# Study guide: computed edits to a minibinder against an OB-fold domain

Target, ChsH2 C-terminal OB-fold domain-containing protein: MTDQGQGQSQSRTPLAQAPARSPSPYSIYLGHLREGRLAYQYSPAADKAVFFPRVLCPYTGEDCLEWRVSSGAGTVYSTSVVHPRKGDPYNVALIDCDEGFRLMSRVEGLPAADVAIGLRVRFQVHAPDAEDDDPYPVFTPAVSTPAASSPSAFTPAE
Binder, the 84-residue starting minibinder: GDDDDDEENFKMMTGIMKLINIAKDIKETGDKKALKKLKKDFQKFIKKFLKHMAKKMKSKFMSEEFEEFMDMIEELDELLEAIN

A model of the two together, with the target as the first chain:
């Protein structure tokens, strides 16, 4: 006996509506990482990039920060090799992204000891295996560029 | 533990604050010999900082204390550029 489906929906009223909430700056940053983007913030008043996600501009104290997406291109500013008790050595570095912000990350895709100051690198997102773990940035060497392509790396004082 | 890391973080914070104060003094004096030593000491600090944070934070590198260190590293870097 199949009863007729006049299940009247008593839910014509929308479910209890939560007030719209502004996502935290960190959750906005993570949302970009999950989509493969390295987001940062920009202060128009200071004309400076701000990497660590925050509500208020650290220079003015005002809510003026604008979200931007990095090209993901950067340069190794400083680097160190970690020798764990177990496992292979790995590299950690400070990366200066071309937009003028700095972050700490691993540099992968070459031997840890071969990561040098000045190496051009490119962002990739590391998506964790567990869905409740946060993604994080890593960097790998950029596509090779012939050394002759950077005469502006010299001051012409000579 | 975390408690041992807190003491090391405090020592590192004191260390970078000292380097910043030295840079401010050099900016006034113009002492080139002291500047060279400061740059060397700063490089040593950053290497120790990177190793410590890699072990403590694994891969996230996002905390209020970590941000304070990064801000102070940037402040010292700017001071060194201004001295040139």

The site is a mostly nonpolar, aromatic patch on the target. Its strands supply Y77 to V82, Y90 to L94 and R102 to R106, while F51 to R54 lie in a loop beside the helical Y26 and Y29. Arginines R54, R102 and R106 add positive charge. The binder meets this patch with helix 2, helix 3 and the loop between them. Its L50 packs across the strands, M62 reaches the target's aromatic cluster, and D77 pairs with target R102.

Everything here is computed: a model, not a laboratory assay, supplies both the structures and the verdicts. "The parent" means the best design so far, and each mutant is compared with it.

1. Binder F66, on helix 3, packs on target F52 and M104. What happens with the edit F66M? The mutant is predicted to improve binding, so M66 is carried forward into the parent. M66 keeps both contacts, which suits a flexible nonpolar side chain on a nonpolar surface. Nearby in the binder loop, S59 gains a hydrogen bond to target R106 and K60 now packs on target Y136. These additions may contribute to the gain.

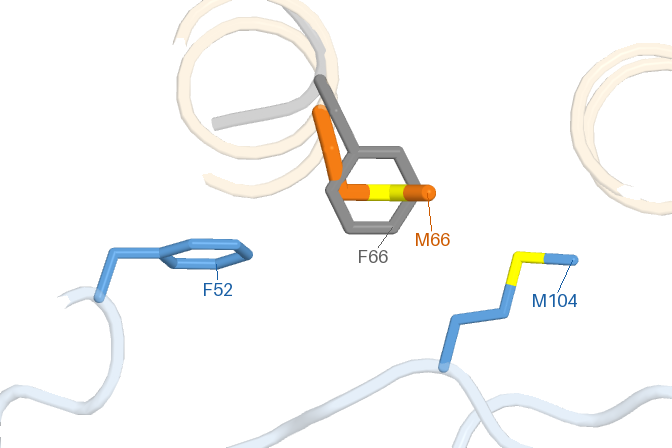
Close-up of F66M, with the old side chain gray, the new one orange, and target residues F52 and M104 blue. Dashes in these pictures mark polar contacts in a single prediction; a bond that most other predictions lack is treated as absent in the text.

2. How does the parent respond to three edits together: A54Q on helix 2, with E67Y and E74D on helix 3? The calculation strongly disfavors this mutant, and the parent stands. Q54 still packs on target V92 and adds Y90. Y67 trades a salt bridge with target R54 for packing on F51 and F52, while D74 gains a salt bridge with R102. Against these gains, the binder loses S59's hydrogen bond to R106, K60's contact with Y136 and M66's packing on F52. Which edit does the harm cannot be separated.

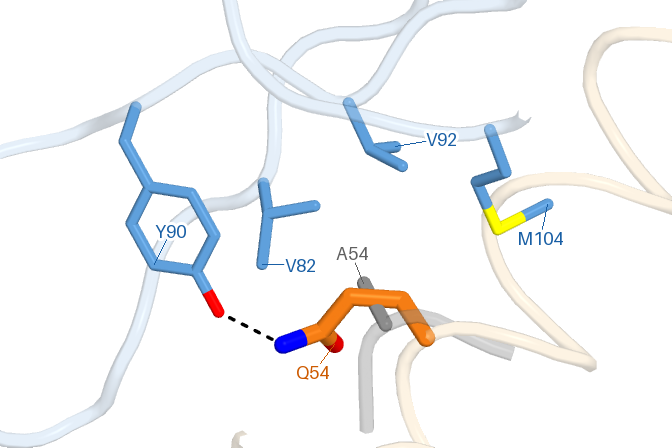
Close-up of A54Q, with target residues V82, Y90, V92 and M104.

3. Consider L50R on helix 2, joined by I73V and D77N on helix 3. Does the interface tolerate them? Binding is predicted to be severely impaired, and the parent is kept. In the parent, L50 packs on seven target residues from S78 to M104, and D77 both hydrogen-bonds to target Y77 and forms a salt bridge with R102. The mutant has no reliably placed interface, so its new contacts cannot be read. One likely factor is the placement of a charged arginine where leucine met a largely nonpolar surface, but the edits were not tested apart.

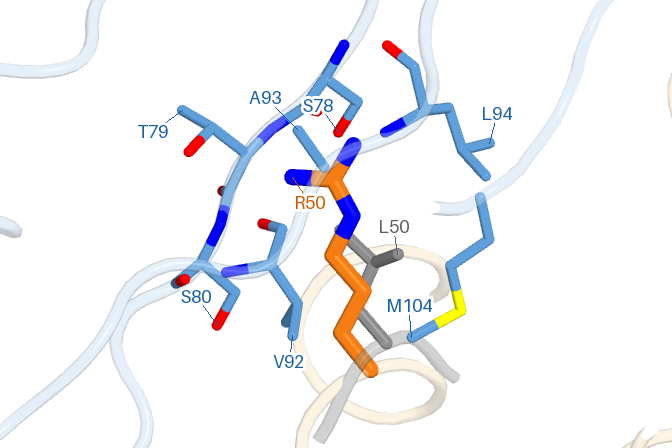
Close-up of L50R, the variant laid onto the earlier design's pose, with target residues S78, T79, S80, V92, A93, L94 and M104.

4. What do K51R on helix 2, F61I in the loop and E67L on helix 3 do as a set? They are predicted to impair binding by a wide margin, leaving the parent in place. R51 gains a hydrogen bond to target S80, and L67 still packs on F52 and R54 but has no salt bridge. I61 leaves M104 and S105 for Y26. Contacts made by S59, M62 and M66 also disappear. The smaller, non-aromatic side chain at 61 may fill its old place poorly, though the trial does not isolate it.

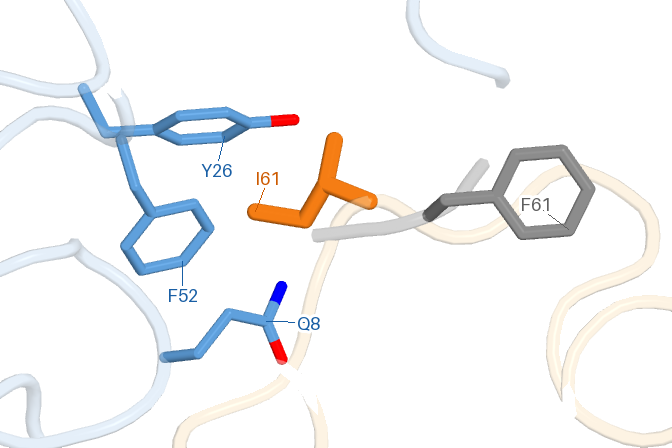
Close-up of F61I, the old binder laid onto the new pose, with target residues Q8, Y26 and F52.

5. In the loop, the backbone of binder K58 hydrogen-bonds to target R106. What does K58P do on its own? The mutant is disfavored by the calculation, so K58 remains. P58 packs on R106 and Y136, but the backbone hydrogen bond is gone, as are S59's bond to R106 and K60's packing on Y136. The lost polar contacts probably outweigh the added packing.

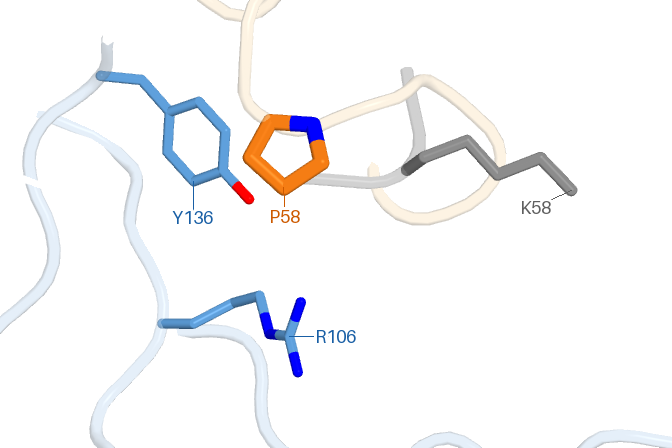
Close-up of K58P, the old binder laid onto the new pose, with target residues R106 and Y136.

6. Now take F49L and A54G on helix 2 with D77E on helix 3. Is the conservative change at 77 enough to keep the mutant competitive? It is not: predicted binding drops sharply, and the parent is retained. E77 preserves the hydrogen bond to target Y77 and the salt bridge with R102. L49 has no steady target contact, where F49 at least grazed L94, and G54 only skims the surface where A54 packed on V92. Lost nonpolar contact on helix 2 is a plausible cause, shared between two edits.

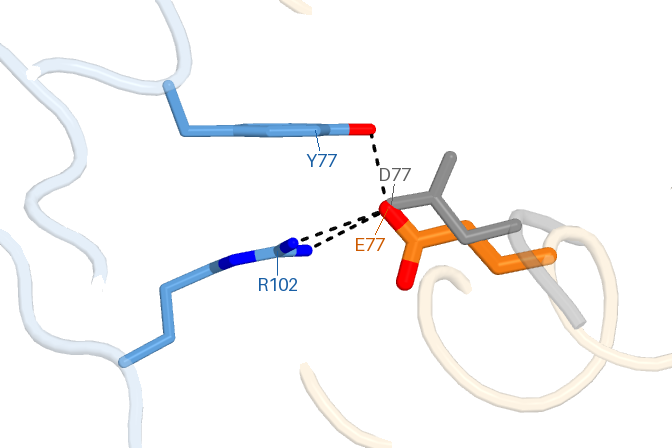
Close-up of D77E, with target residues Y77 and R102.

7. Binder E67, on helix 3, packs on target F52 and R54 and forms a salt bridge with R54. Would the large aromatic edit E67W suit this spot? The calculation says it is worse, and E67 stays. W67 adds packing on F51 but gives up the salt bridge, while M66 loses F52 and K60 loses Y136. Perhaps the bulky ring disturbs its neighbors more than its own packing repays.

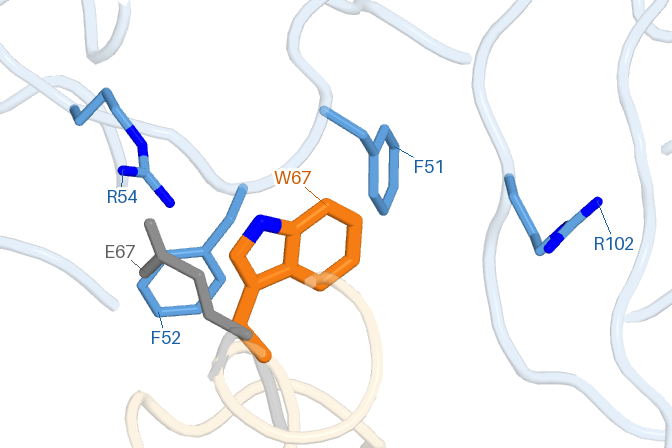
Close-up of E67W, with target residues F51, F52, R54 and R102.

8. Binder F61 sits in the loop against target M104 and S105. What if F61N replaces its ring with a small polar group? Binding is predicted to be badly impaired, and the parent holds. N61 gains plenty: packing on Y26 and Y136, a hydrogen bond to Y29 and another to the backbone of P135. Yet it abandons M104 and S105, and S59 loses its contacts with R106 and Y136. Since this edit stands alone, the result suggests that nonpolar packing here matters more than new hydrogen bonds.

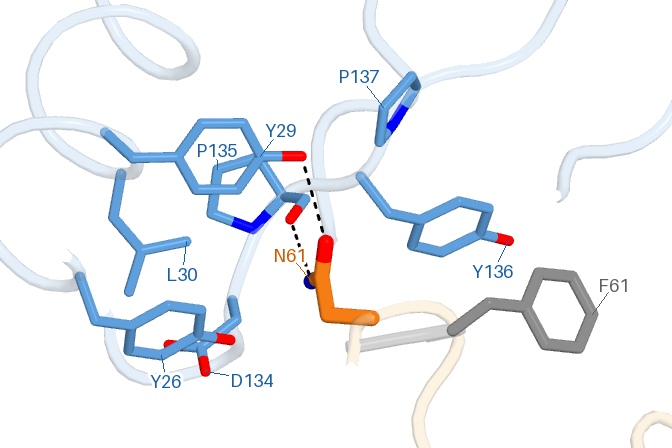
Close-up of F61N, with target residues Y26, Y29, L30, D134, P135, Y136 and P137.

9. Can an aromatic ring replace the acid at binder position 77, as in D77Y on helix 3? The edit is predicted to impair binding, so D77 is kept. The binder's new Y77 packs on the target's own Y77 and on R102, but the hydrogen bond and salt bridge vanish. Binder E74 picks up a salt bridge with R102, which does not rescue the mutant. Losing a negative charge beside an arginine is the likely cost.

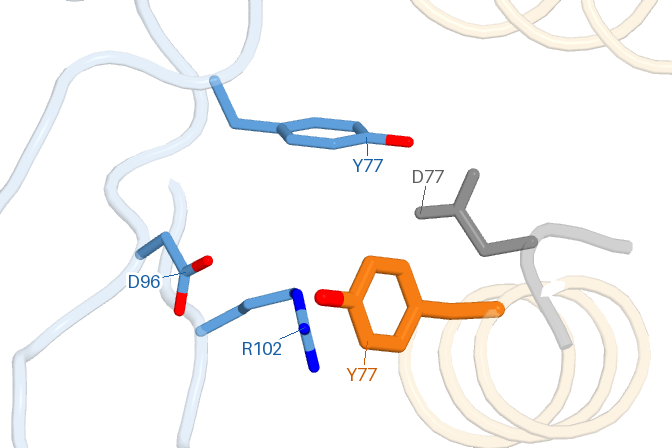
Close-up of D77Y, with target residues Y77, D96 and R102.

10. Suppose F49R on helix 2, F61I in the loop and E67Q on helix 3 are combined. How does the mutant fare? Far below the parent, by the calculation, and nothing is carried forward. R49 finds no steady target contact, I61 loses M104 and S105 and merely grazes Y26, and Q67 keeps F52 but not R54. M66 and M70 both lose their packing on F52. The weakened nonpolar contact fits the result, but no single edit can be blamed.

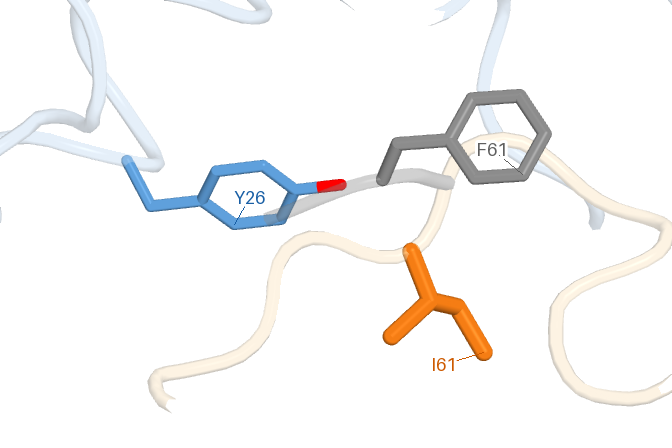
Close-up of F61I, the old binder laid onto the new pose, with target residue Y26.

11. What follows from F49Q on helix 2, S59N in the loop and D77A on helix 3? The set is disfavored, and the parent is unchanged. N59 hydrogen-bonds to both R106 and Y136, and binder Q43 gains hydrogen bonds to S78 and the backbone of target Y77. A77, however, keeps only slight contact with target Y77 and R102, where D77 had a hydrogen bond and a salt bridge. That loss of charge may outweigh the gains, with Q49's share unknown.

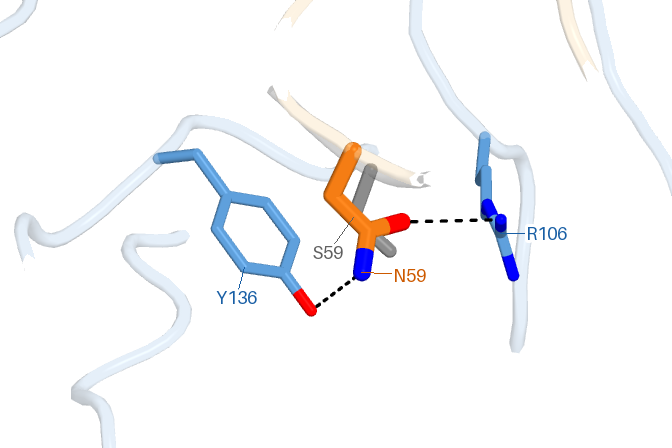
Close-up of S59N, with target residues R106 and Y136.

12. Do F49W and A54E on helix 2, together with D77K on helix 3, make better use of the site? Their combined effect is predicted to be strongly harmful, so the parent remains. W49 packs on M104, and E54 forms a salt bridge with R106 and a hydrogen bond to Y90, though it leaves V92. K77 pairs with target D96 but brings its positive charge close to R102. That repulsion is a reasonable suspect, not a proven one.

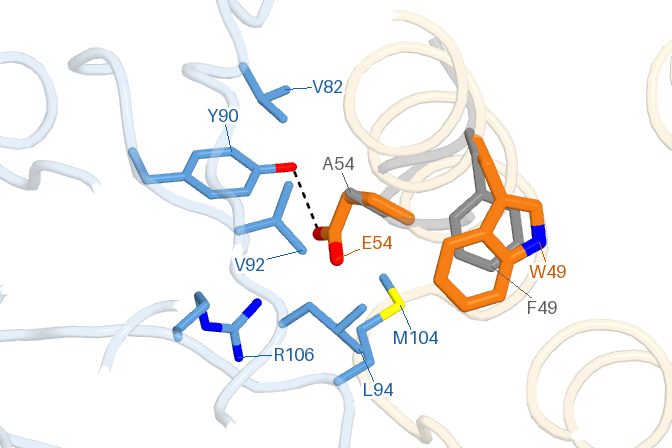
Close-up of A54E and F49W, with target residues V82, Y90, V92, L94, M104 and R106.

13. Next come F42Q and L50Y on helix 2 with F61L in the loop. Does the interface survive? The prediction is much worse than the parent, which stays. No dependable placement emerges for the mutant, so contacts cannot explain the drop. In the parent, L50 and F61 both pack on M104, and L50 also covers the neighboring strands; altering both at once may upset that nonpolar core.

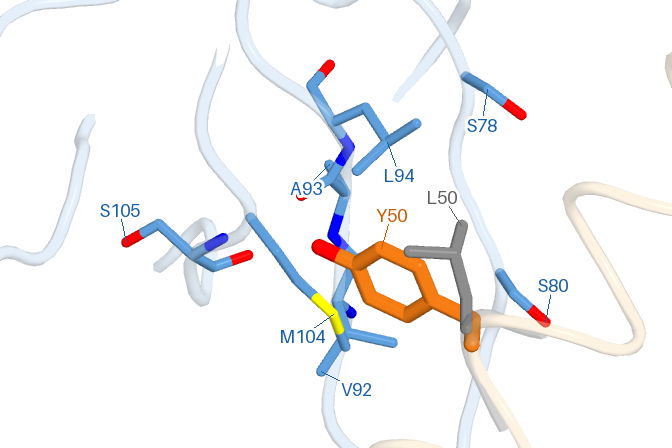
Close-up of L50Y, the variant laid onto the earlier design's pose, with target residues S78, S80, V92, A93, L94, M104 and S105.

14. Binder K47, on helix 2, lightly touches target T79 and S80. Does K47R matter? Hardly: predicted binding is about the same, and K47 is retained. R47 touches the same two residues just as lightly, and the positive charge is preserved.

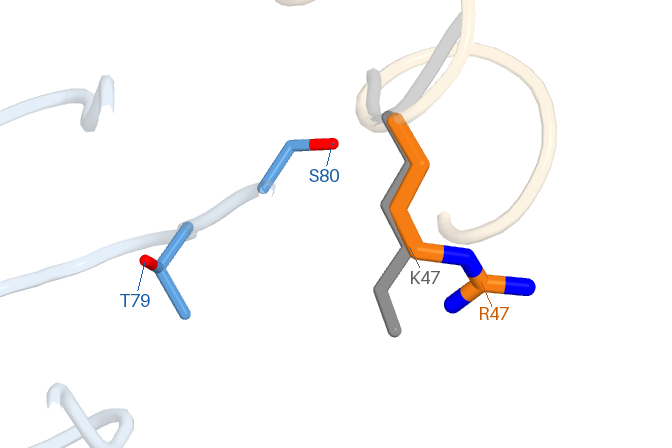
Close-up of K47R, with target residues T79 and S80.

15. What does E67Q, by itself on helix 3, reveal about the salt bridge to target R54? The mutant comes out level with the parent, so E67 stays. Q67 still packs on F52 and R54 without the salt bridge, which suggests that this charge pair adds little overall.

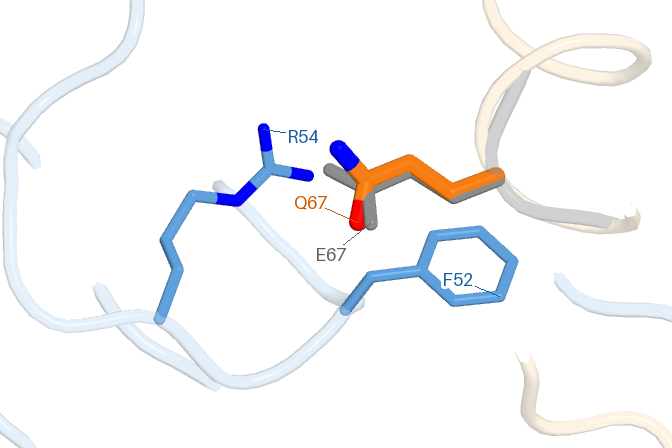
Close-up of E67Q, with target residues F52 and R54.

16. Finally, I46L on helix 2 is combined with K58P and F61W in the loop. Where does this mutant land? It is predicted to improve binding, and all three edits enter the parent. L46 keeps I46's packing on target Y77 and S78. W61 holds M104 and S105 and adds V92, while P58 packs on Y136. S59 and K60 lose their listed contacts, so the gain comes despite those losses. The larger aromatic surface of W61 may help, but the edits were not separated.

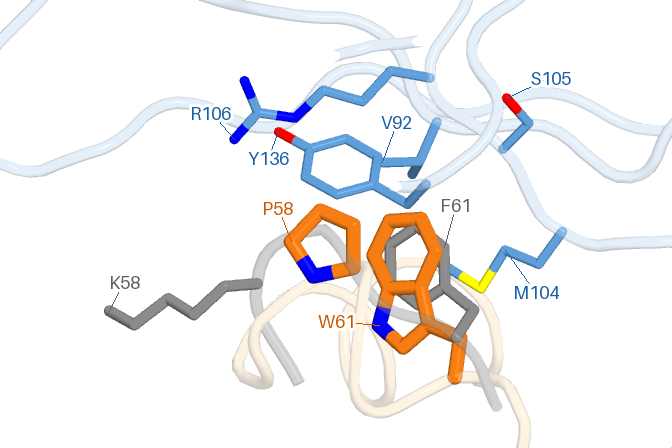
Close-up of F61W and K58P, with target residues V92, M104, S105, R106 and Y136.

This last mutant is the best design overall, and the calculation places it far ahead of the start. It carries F66M, I46L, K58P and F61W: GDDDDDEENFKMMTGIMKLINIAKDIKETGDKKALKKLKKDFQKFLKKFLKHMAKKMPSKWMSEEMEEFMDMIEELDELLEAIN

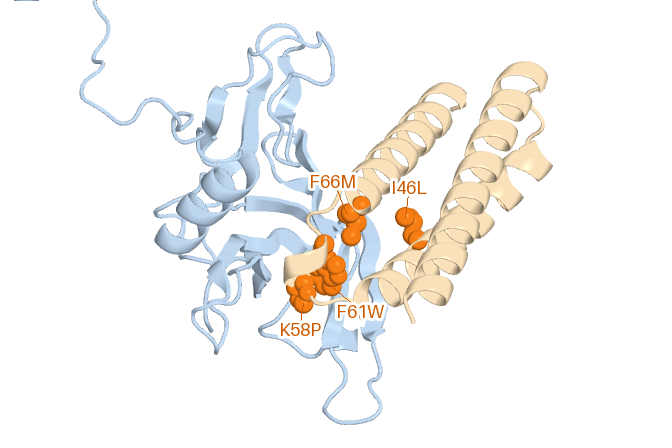
The whole final complex, with the target pale blue, the binder pale orange, and side chains that differ from the start shown as orange spheres.

What does this target want from a binder? The predictions favor a nonpolar core: leucine at 50 over the strands, and methionine at 66 against F52 and M104. M53, M62 and M70 also pack there, though they were never varied. Position 61 favors a large aromatic that reaches M104; asparagine fails alone, and isoleucine and leucine appear only in failing sets. Small, nonpolar A54 looks worth keeping, although its replacements were always tested in company.

Near R102, position 77 favors a negative charge. Tyrosine is worse alone, and lysine, alanine and asparagine occur only in disfavored sets. Position 67 is more forgiving: glutamine matches glutamate, but tryptophan is worse. Proline at 58 depends on context, being disfavored alone yet present in the best design. Above all, the predictions advise against trading nonpolar packing for extra hydrogen bonds.